# Fitting a minibinder to a PIN-family protein

The surface this binder covers is made of helices and short loops, with a patch of greasy side chains surrounded by polar and mostly acidic ones. It belongs to a putative PIN-family toxin component of a toxin-antitoxin system from Candidatus Uhrbacteria. The 74-residue minibinder meets it with its first and third helices.

Target sequence: MRVVFDTNVMVSGMLWKGAKSPLFVLVEKGAIELCTTPGILEEIRRVLRYPKIAKQLRVAGITIEEVMEYLLQYASVFEDSDIVETIPNDPSDTMFLNCAVVSGARWVVSGDKHLLSIRLYRDIHITTPAQFLRRF

Starting binder: HLTPEEDRQKKREMRALFKAIRIEAYARKAAGASREELEALMDRKAAAAYDEFPPKLEKSIQYYIKMLKDEVLA

Here is the predicted structure of the unmutated complex.
């Protein structure tokens, strides 16, 4: 089962100290295939430099490189595209749908209200982490 | 096509390879290697990675190289 995570799901899922996010447990077991693109990876690198998040990384003793290497170890990387040009005004919403189209993922997992308001794009379901996890 | 287990193993091997490349690149930088020499080193190591790993991992290798160059050449 191929899936795309939005930036917040990716970042929050990797910054848990002690207990690993349930979503990333499924990724590590191979129960779901996490799909991403260079553009999404670059957004994650940028967000990890935000002062609040950079502080969390320092407290955890984790470098940005270690976070990105973890992602590259467990994710499948697909090419960037601009297939989804006409749906939301937010470029970050567009890139997750583009990733799902290119990778053949049927799921986008997000907490973003604008992305969630779409619910279904072609055969791609847009759902919250809690709703997605109920399938397992 | 790789099984999920084979895919995970290849990605672990790739992570270890790029860790080793990073260590060598920083050692050369500390020894006074030029930007051009560092880029050539990383490009040679990357070319070997394309030959070693399945084509489906090409984008992962490209991103590792980008991230490594961004860090080392900063």
């Amino acid at each position: 089962m191929r899936v795309v995570f939005d930036t917040n799901v990716m970042v929050s899922g990797m910054l848990w100290k002690g207990a690993k996010s349930p979503l990333f447990v499924l990724v590590e077991k191979g129960a779901i295939e996490l799909c991403t693109t260079p553009g999404i990876l670059e957004e994650i690198r940028r967000v990890l430099r935000y002062p609040k998040i950079a502080k969390q990384l320092r407290v955890a003793g984790i470098t940005i490189e270690e976070v990105m290497e973890y992602l590259l170890q467990y994710a499948s990387v697909f090419e960037d595209s601009d297939i989804v040009e006409t749906i939301p005004n937010d470029p970050s919403d567009t890139m997750f749908l583009n990733c799902a189209v290119v990778s053949g993922a049927r799921w986008v997992v997000s907490g973003d209200k604008h992305l969630l308001s779409i619910r279904l794009y072609r055969d791609i379901h847009i759902t919250t982490p809690a709703q997605f996890l109920r399938r397992f | 096509h790789l099984t999920p287990e084979e895919d995970r193993q290849k990605k672990r091997e790739m992570r270890a390879l790029f860790k080793a490349i990073r260590i060598e690149a920083y050692a050369r930088k500390a020894a006074g290697a030029s930007r051009e020499e560092l880029e050539a080193l990383m490009d040679r190591k990357a070319a070997a990675a394309y030959d070693e790993f399945p084509p489906k991992l090409e984008k992962s290798i490209q991103y590792y190289i980008k991230m490594l160059k961004d860090e080392v050449l900063a």

All structures and binding effects here are computed rather than measured, and they may be mistaken. Each round makes two swaps in the template, the best binder so far, so neither swap can be judged alone.

## Round 1: What does Lys59Arg + Asp70Arg do?

Both sites are on the binder's third helix. Lys59 rests against target Val77 and Glu79, while Asp70 forms a salt bridge with target Arg45 and lies near target Glu42.

Result: Predicted affinity decreases, so the starting design stays the template. Arg59 reaches target Phe78 and pairs with Glu79. Arg70 pairs with Glu42 but faces the like charge of Arg45, and binder Tyr63 and Lys66 each lose a contact. Those costs may outweigh the new salt bridges.

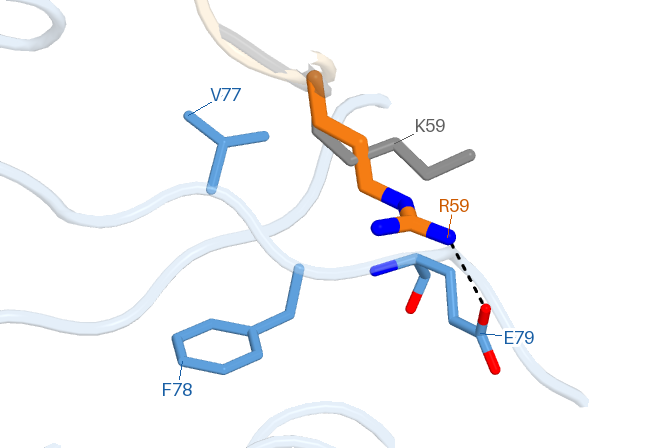
Lys59Arg beside target Val77, Phe78 and Glu79, with the old side chain gray, the new one orange and target residues blue. Only one of the repeated predictions is pictured each time, with dashes for its possible hydrogen bonds; the discussion ignores those that don't recur across predictions.

## Round 2: How does Tyr63Asp + Lys66Tyr fare?

Binder Tyr63 nestles among target Pro38, Leu41, Glu42, Arg45, Met68 and Leu72, hydrogen bonding to Glu42. Lys66, a turn along the helix, also touches Glu42.

Result: This is a much poorer predicted binder. It adopts a different pose, where neither new residue keeps hold of the target. A short, charged aspartate probably cannot replace a ring in this largely hydrophobic pocket.

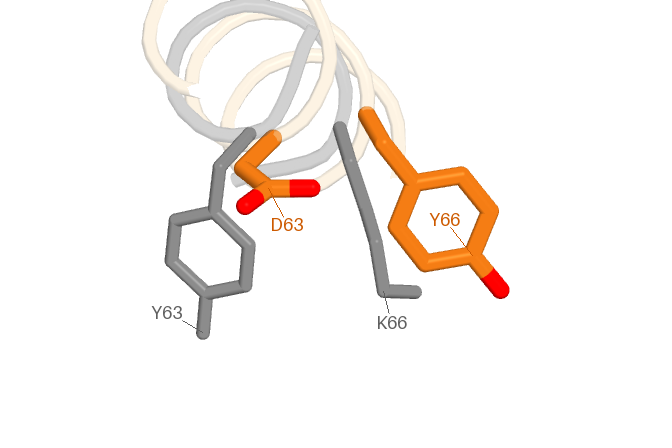
Tyr63Asp + Lys66Tyr, with the old binder laid onto the new pose and no target residue near enough to draw.

## Round 3: What comes of Arg8Lys + Tyr63Leu?

Arg8, on the binder's first helix, only grazes target Glu28, Lys29 and Gly30. Tyr63 occupies the pocket beside target Met68 and Leu72.

Result: The calculation strongly disfavors the pair. It finds no reliable placement for the binder, so there are no contacts to interpret. Losing the well-connected tyrosine is the likelier cause.

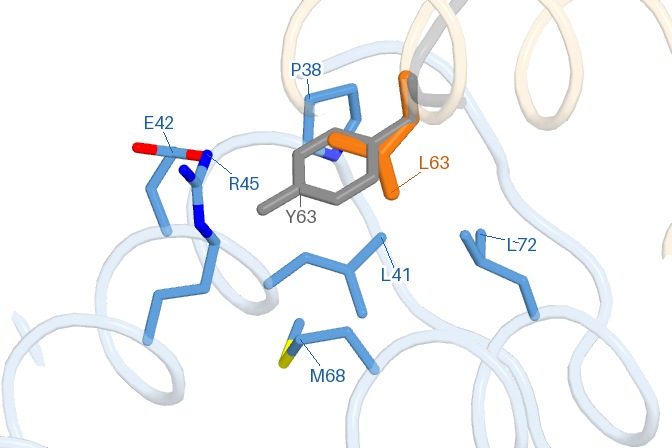
Tyr63Leu laid onto the earlier pose, among target Pro38, Leu41, Glu42, Arg45, Met68 and Leu72.

## Round 4: What about Arg8Met + Tyr63Leu?

The same tyrosine leaves its pocket, while a neutral chain replaces the lightly engaged Arg8.

Result: Predicted affinity drops sharply. Met8 just brushes target Glu28. Leu63 touches target Pro38, Leu72 and Val77 but misses Leu41, Glu42, Arg45 and Met68, and binder Lys11 loses its hydrogen bonds. Leucine seems too short for the site, and it has no hydroxyl to offer.

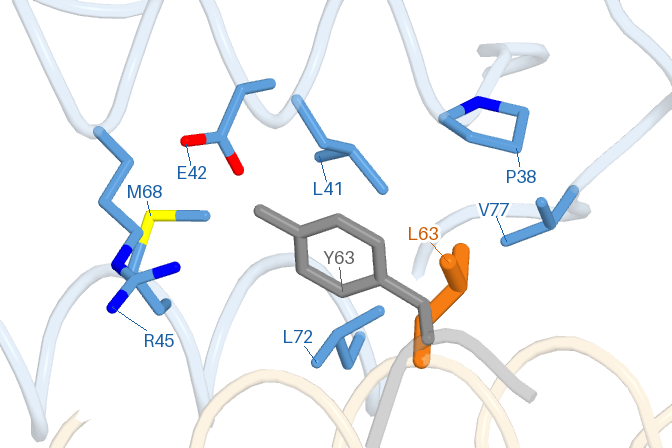
Tyr63Leu with target Pro38, Leu41, Glu42, Arg45, Met68, Leu72 and Val77.

## Round 5: What does Arg15Leu + Met67Ala change?

On the binder's first helix, Arg15 makes a salt bridge with target Glu69 and a hydrogen bond with Gln73. On the third, Met67 leans against target Met68.

Result: These swaps are predicted to diminish binding. Leu15 still touches both partners but bonds to neither, and Ala67 no longer reaches Met68. Either the lost polar bonds or the lost packing could be responsible.

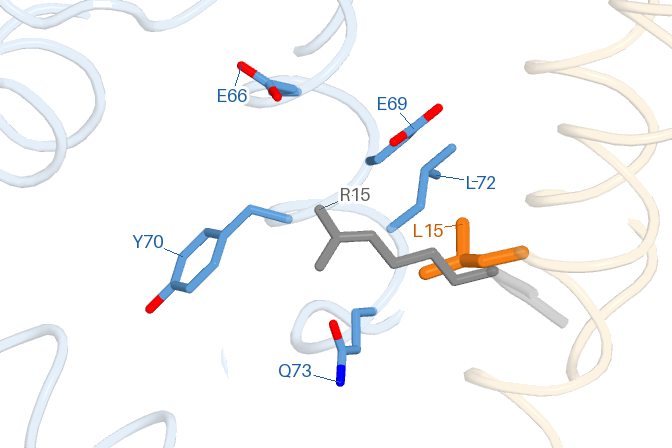
Arg15Leu near target Glu69, Leu72 and Gln73.

## Round 6: How does Lys11Ile + Arg15Val play out?

Binder Lys11 hydrogen bonds to target Ser76 and the backbone of Ala75. Like Arg15, it also lies against target Gln73.

Result: The variant is a far poorer predicted binder. Both branched side chains still touch Gln73, but the hydrogen bonds and the salt bridge to target Glu69 are gone. This polar stretch appears to need long side chains that donate hydrogen bonds.

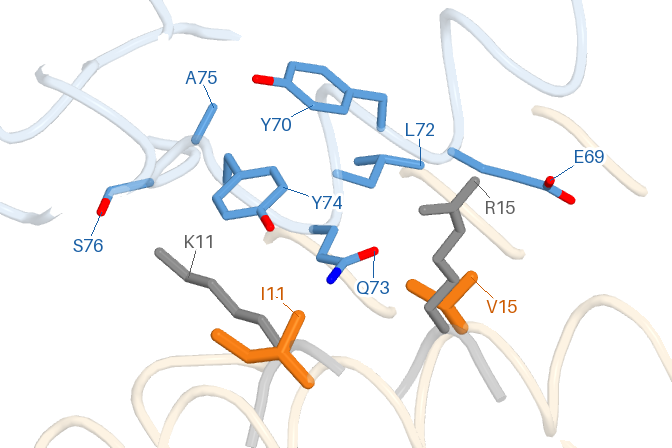
Lys11Ile + Arg15Val facing target Glu69, Gln73, Ala75 and Ser76.

## Round 7: What follows from Lys11Arg + Lys59Phe?

Binder Lys11 bonds to the target loop at Ala75 and Ser76, and Lys59 lies farther along it, against Val77 and Glu79.

Result: Predicted affinity increases, and this variant becomes the template. Arg11 gives up Ser76 but bonds to the backbone of both target Leu72 and Ala75. Phe59 covers target Val77, Phe78 and Glu79, and the backbone of binder Arg8 now bonds to target Gln73. Arginine's forked tip can bridge backbone carbonyls and a ring suits the loop's hydrophobic parts, so either swap may contribute.

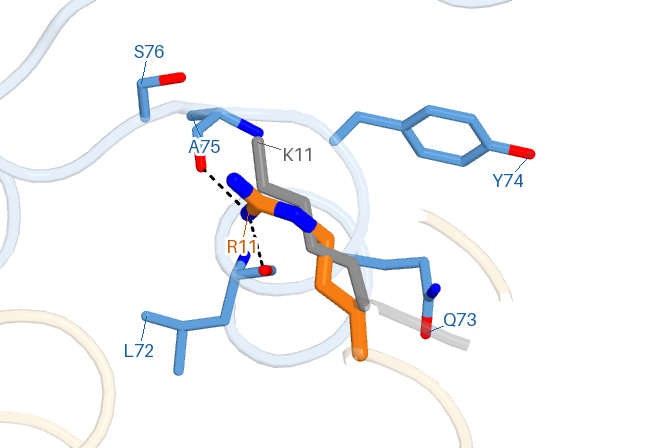
Lys11Arg alongside target Leu72 through Ser76.

## Round 8: What is the effect of Arg12Lys + Lys56Glu?

Both binder residues are peripheral, with Arg12 skimming target Gln73 and Lys56 skimming target Val77.

Result: The calculation disfavors this pair. Neither replacement makes lasting contact, the binder shifts, and its Arg8 and Arg11 lose their bonds to target Gln73 and Leu72, respectively. Extra negative charge near an acidic surface may play a part, though the contacts do not explain the shift.

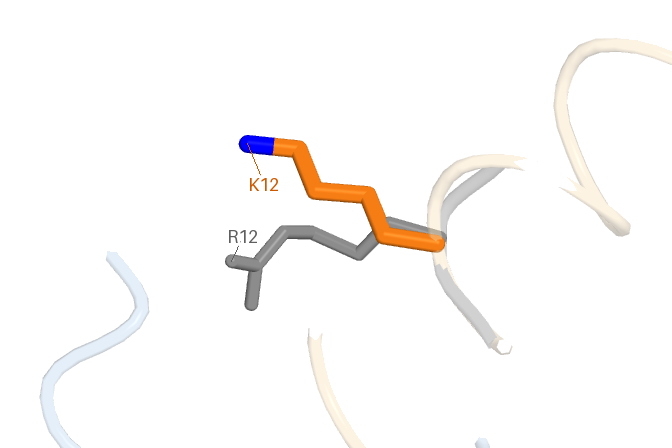
Arg12Lys, with the old binder laid onto the new pose and no target residue near enough to draw.

## Round 9: Where does Tyr63Leu + Lys66Arg lead?

In the current template, binder Tyr63 hydrogen bonds to target Glu42, Arg45 and the Leu41 backbone. Lys66 touches Glu42, close to the like charge of Arg45.

Result: Predicted affinity falls steeply. Leu63 again reaches only target Pro38, Leu72 and Val77, and Arg66 has no stable partner. With the same outcome beside different companion swaps, Tyr63Leu is the natural suspect.

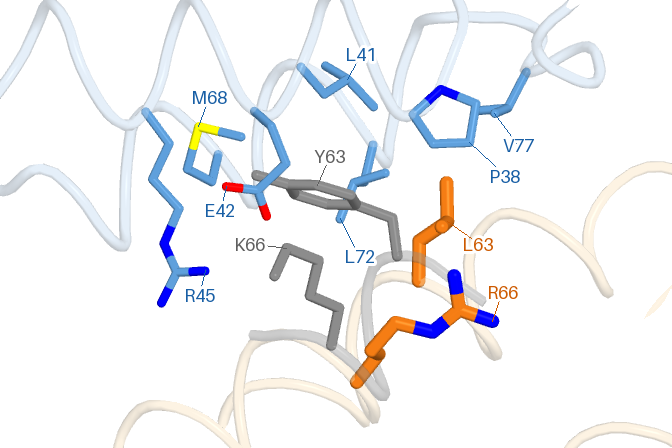
Tyr63Leu + Lys66Arg near target Pro38, Glu42, Arg45, Leu72 and Val77.

## Round 10: What happens with Arg11Leu + Arg15Asp?

Binder Arg11 holds the backbone of target Leu72 and Ala75, and Arg15 sits against target Glu69.

Result: The pair is predicted to diminish binding greatly, and the model yields no trustworthy pose. Leucine's side chain cannot hydrogen bond, and aspartate would bring a negative charge toward Glu69. Both are plausible causes.

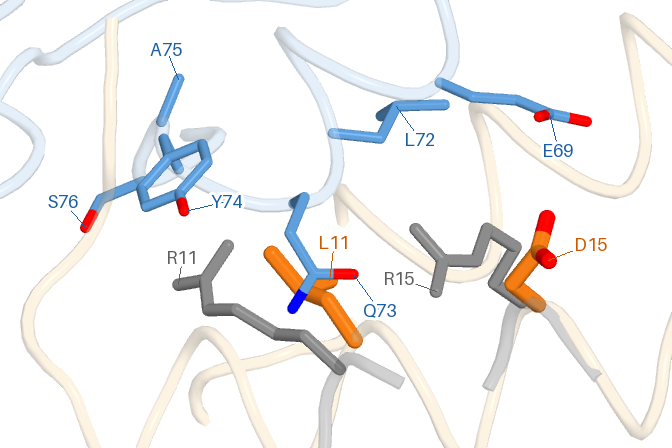
Arg11Leu + Arg15Asp laid onto the earlier pose, near target Glu69, Leu72, Gln73 and Ala75.

## Round 11: How does Arg12Asn + Asp70Glu compare?

Binder Arg12 makes glancing contact with target Gln73. Asp70 pairs with target Arg45, next to Glu42.

Result: This is a poorer predicted binder. Glu70 keeps the same charged neighbors, and Asn12 gains a hydrogen bond to Gln73 while binder Arg8 loses one. That near-even trade leaves the decline unexplained.

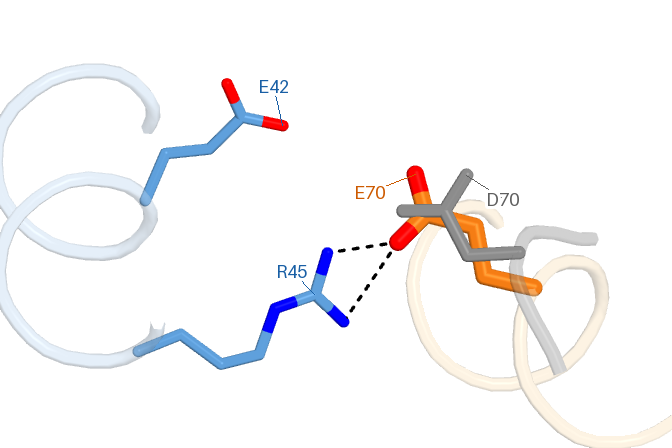
Asp70Glu with target Glu42 and Arg45.

## Round 12: What does Phe59Trp + Gln62Asn bring?

Binder Phe59 lies over target Val77, Phe78 and Glu79, while Gln62 just reaches target Pro38.

Result: The calculation heavily disfavors the variant. Trp59 adds contact with Pro38 and Asn62 loses it. The pose shifts, pulling binder Arg11 off target Leu72 and Gln73. The larger ring may pry the binder out of position.

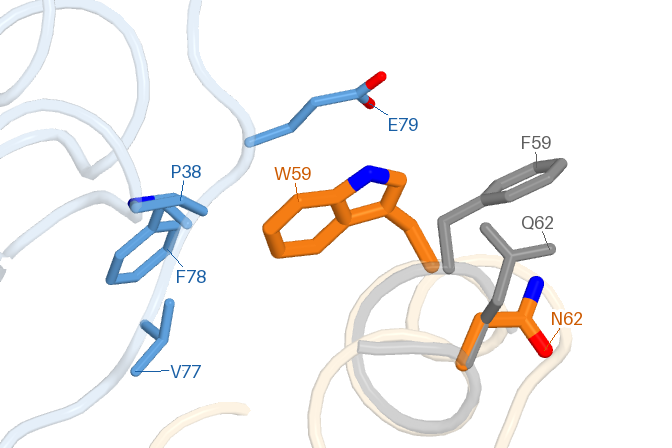
Phe59Trp + Gln62Asn near target Pro38, Val77, Phe78 and Glu79, with the old binder laid onto the new pose.

## Round 13: How does Arg12Met + Met67Tyr turn out?

Binder Arg12 sits at the fringe of target Gln73, and Met67 fits against target Arg45 and Met68.

Result: Predicted affinity decreases markedly. Both new residues keep the old partners and salt bridges appear elsewhere, but binder Tyr63 loses its bond to the target Leu41 backbone. A rigid ring at 67 may crowd Tyr63, though the contacts hardly account for so large a drop.

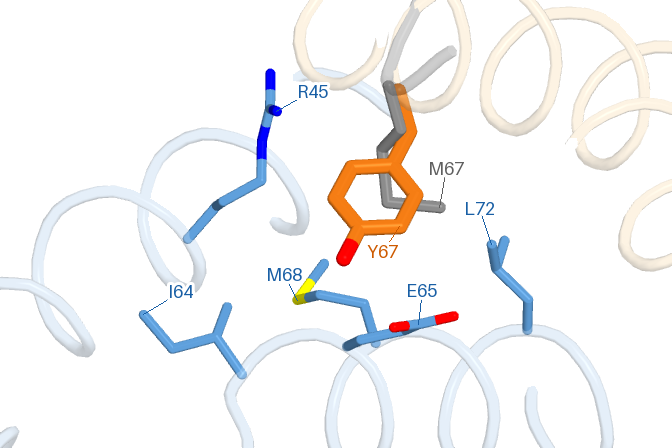
Met67Tyr among target Arg45, Glu65, Met68 and Leu72.

## Round 14: What do we get from Lys19Tyr + Ser60Tyr?

Binder Lys19, on the first helix, lightly touches target Glu69. Ser60, on the third, brushes target Leu72 and Val77.

Result: A much poorer predicted binder emerges. Tyr19 finds no regular partner, while Tyr60 presses against target Leu72, Ser76 and Val77 and bonds to the loop's backbone. Binder Arg8 loses its bond to target Gln73. Crowding is possible, but the contacts give no clear explanation.

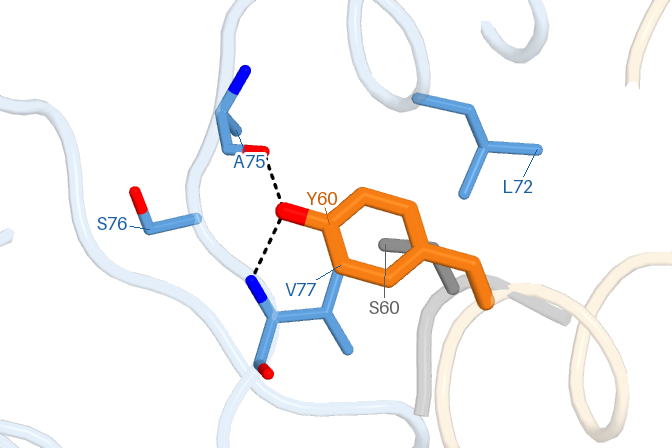
Ser60Tyr beside target Leu72, Ala75, Ser76 and Val77.

## Round 15: What does Pro4Phe + Arg8Gln do?

Pro4, at the start of the binder's first helix, has no consistent contact with the target. Arg8 bonds to target Gln73 through its own backbone.

Result: The pair is predicted to boost binding and becomes the template. Phe4 settles against target Glu28, Lys29 and Gly30. Gln8 keeps the backbone bond, adds bonds to the side chain and backbone of Gln73, and touches target Tyr74. The ring extends the interface and the amide can both donate and accept hydrogen bonds, so the gain could come from either.

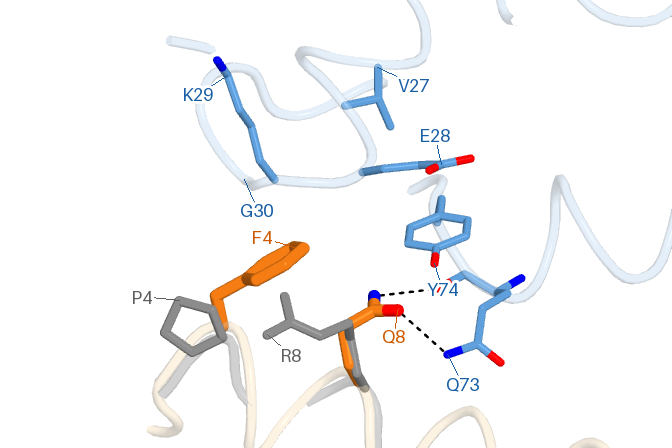
Pro4Phe + Arg8Gln with target Glu28, Lys29, Gly30, Gln73 and Tyr74.

## Round 16: What comes of Arg11His + Met67Ala?

Binder Arg11 bridges the backbone of target Leu72 and Ala75, while Met67 rests on target Arg45 and Met68.

Result: Predicted affinity is far lower. His11 touches target Gln73 but makes neither backbone bond, and Ala67 hardly reaches Arg45. Binder Tyr63 and Lys66 also lose contacts. Both replacements are probably too short.

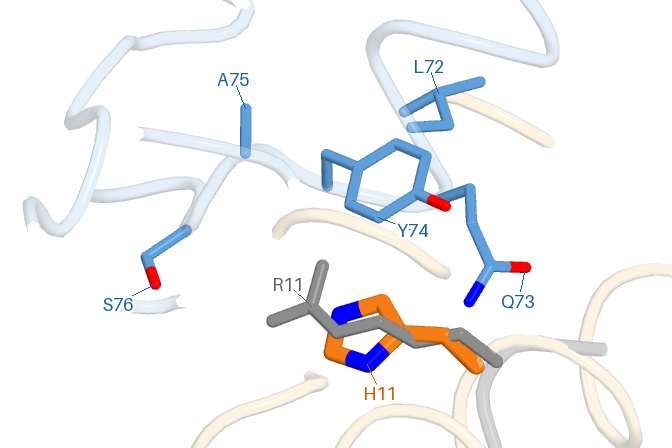
Arg11His alongside target Leu72 through Ser76.

## Round 17: How does Tyr63Trp + Lys66Gly fare?

Binder Tyr63 fills its pocket and hydrogen bonds to target Leu41, Glu42 and Arg45. Lys66 lies against Glu42.

Result: This pair is strongly disfavored by the calculation. Trp63 stays in the pocket but trades those bonds for one to the target Pro38 backbone, and Gly66 loses touch with the target. A ring alone seems insufficient at 63, and glycine may also loosen the helix.

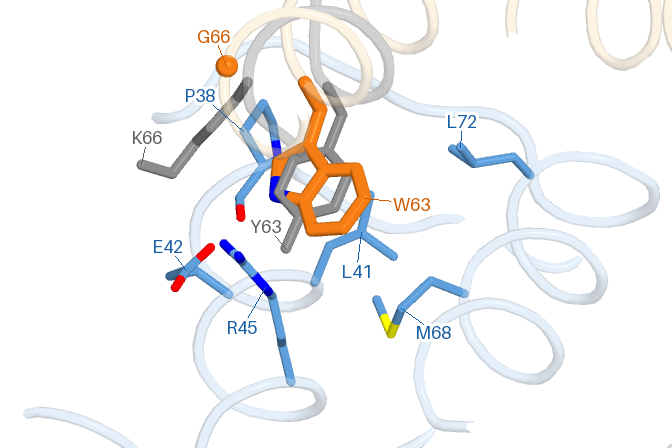
Tyr63Trp + Lys66Gly with target Pro38, Leu41, Glu42, Arg45, Met68 and Leu72.

## The best design and what the target wants

The best design comes from round 15 and carries Pro4Phe + Arg8Gln + Lys11Arg + Lys59Phe. It is a far better predicted binder than the start, with a confidently modelled interface.

Final binder: HLTFEEDQQKRREMRALFKAIRIEAYARKAAGASREELEALMDRKAAAAYDEFPPKLEFSIQYYIKMLKDEVLA

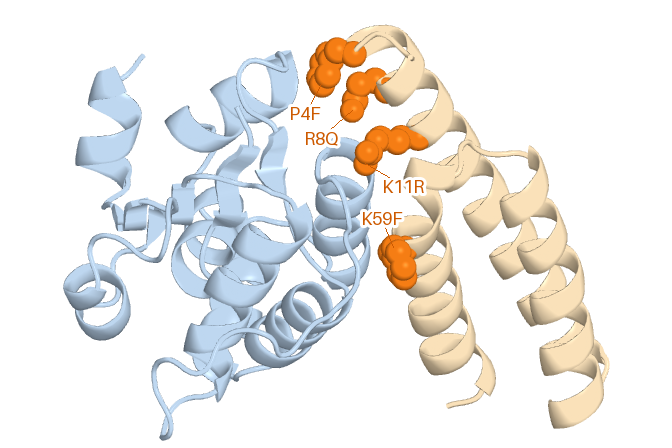
The final complex, with the target pale blue, the binder pale orange and the side chains that differ from the start as orange spheres.

Because the swaps come in pairs, the lessons for single positions are inferences. On the binder's third helix, the predictions favor Tyr63, whose ring fills the pocket by target Met68 and Leu72 while it hydrogen bonds around Glu42. Flanking it, they favor Phe59 on the target's Val77 to Glu79 loop, flexible Met67 against target Met68, and Asp70 opposite target Arg45.

On the first helix, they favor hydrogen bonding around target Gln73: an amide at binder position 8 and long, basic arginines at 11 and 15. A phenylalanine at 4 extends the interface to target Glu28 through Gly30.

The predictions argue against replacing Tyr63, shortening the side chains at 11, 15 or 67, and adding bulk at 60, 67 or beyond phenylalanine at 59. Even the lightly engaged Arg12 looks worth keeping. New contacts appear to pay off only when these central interactions stay in place.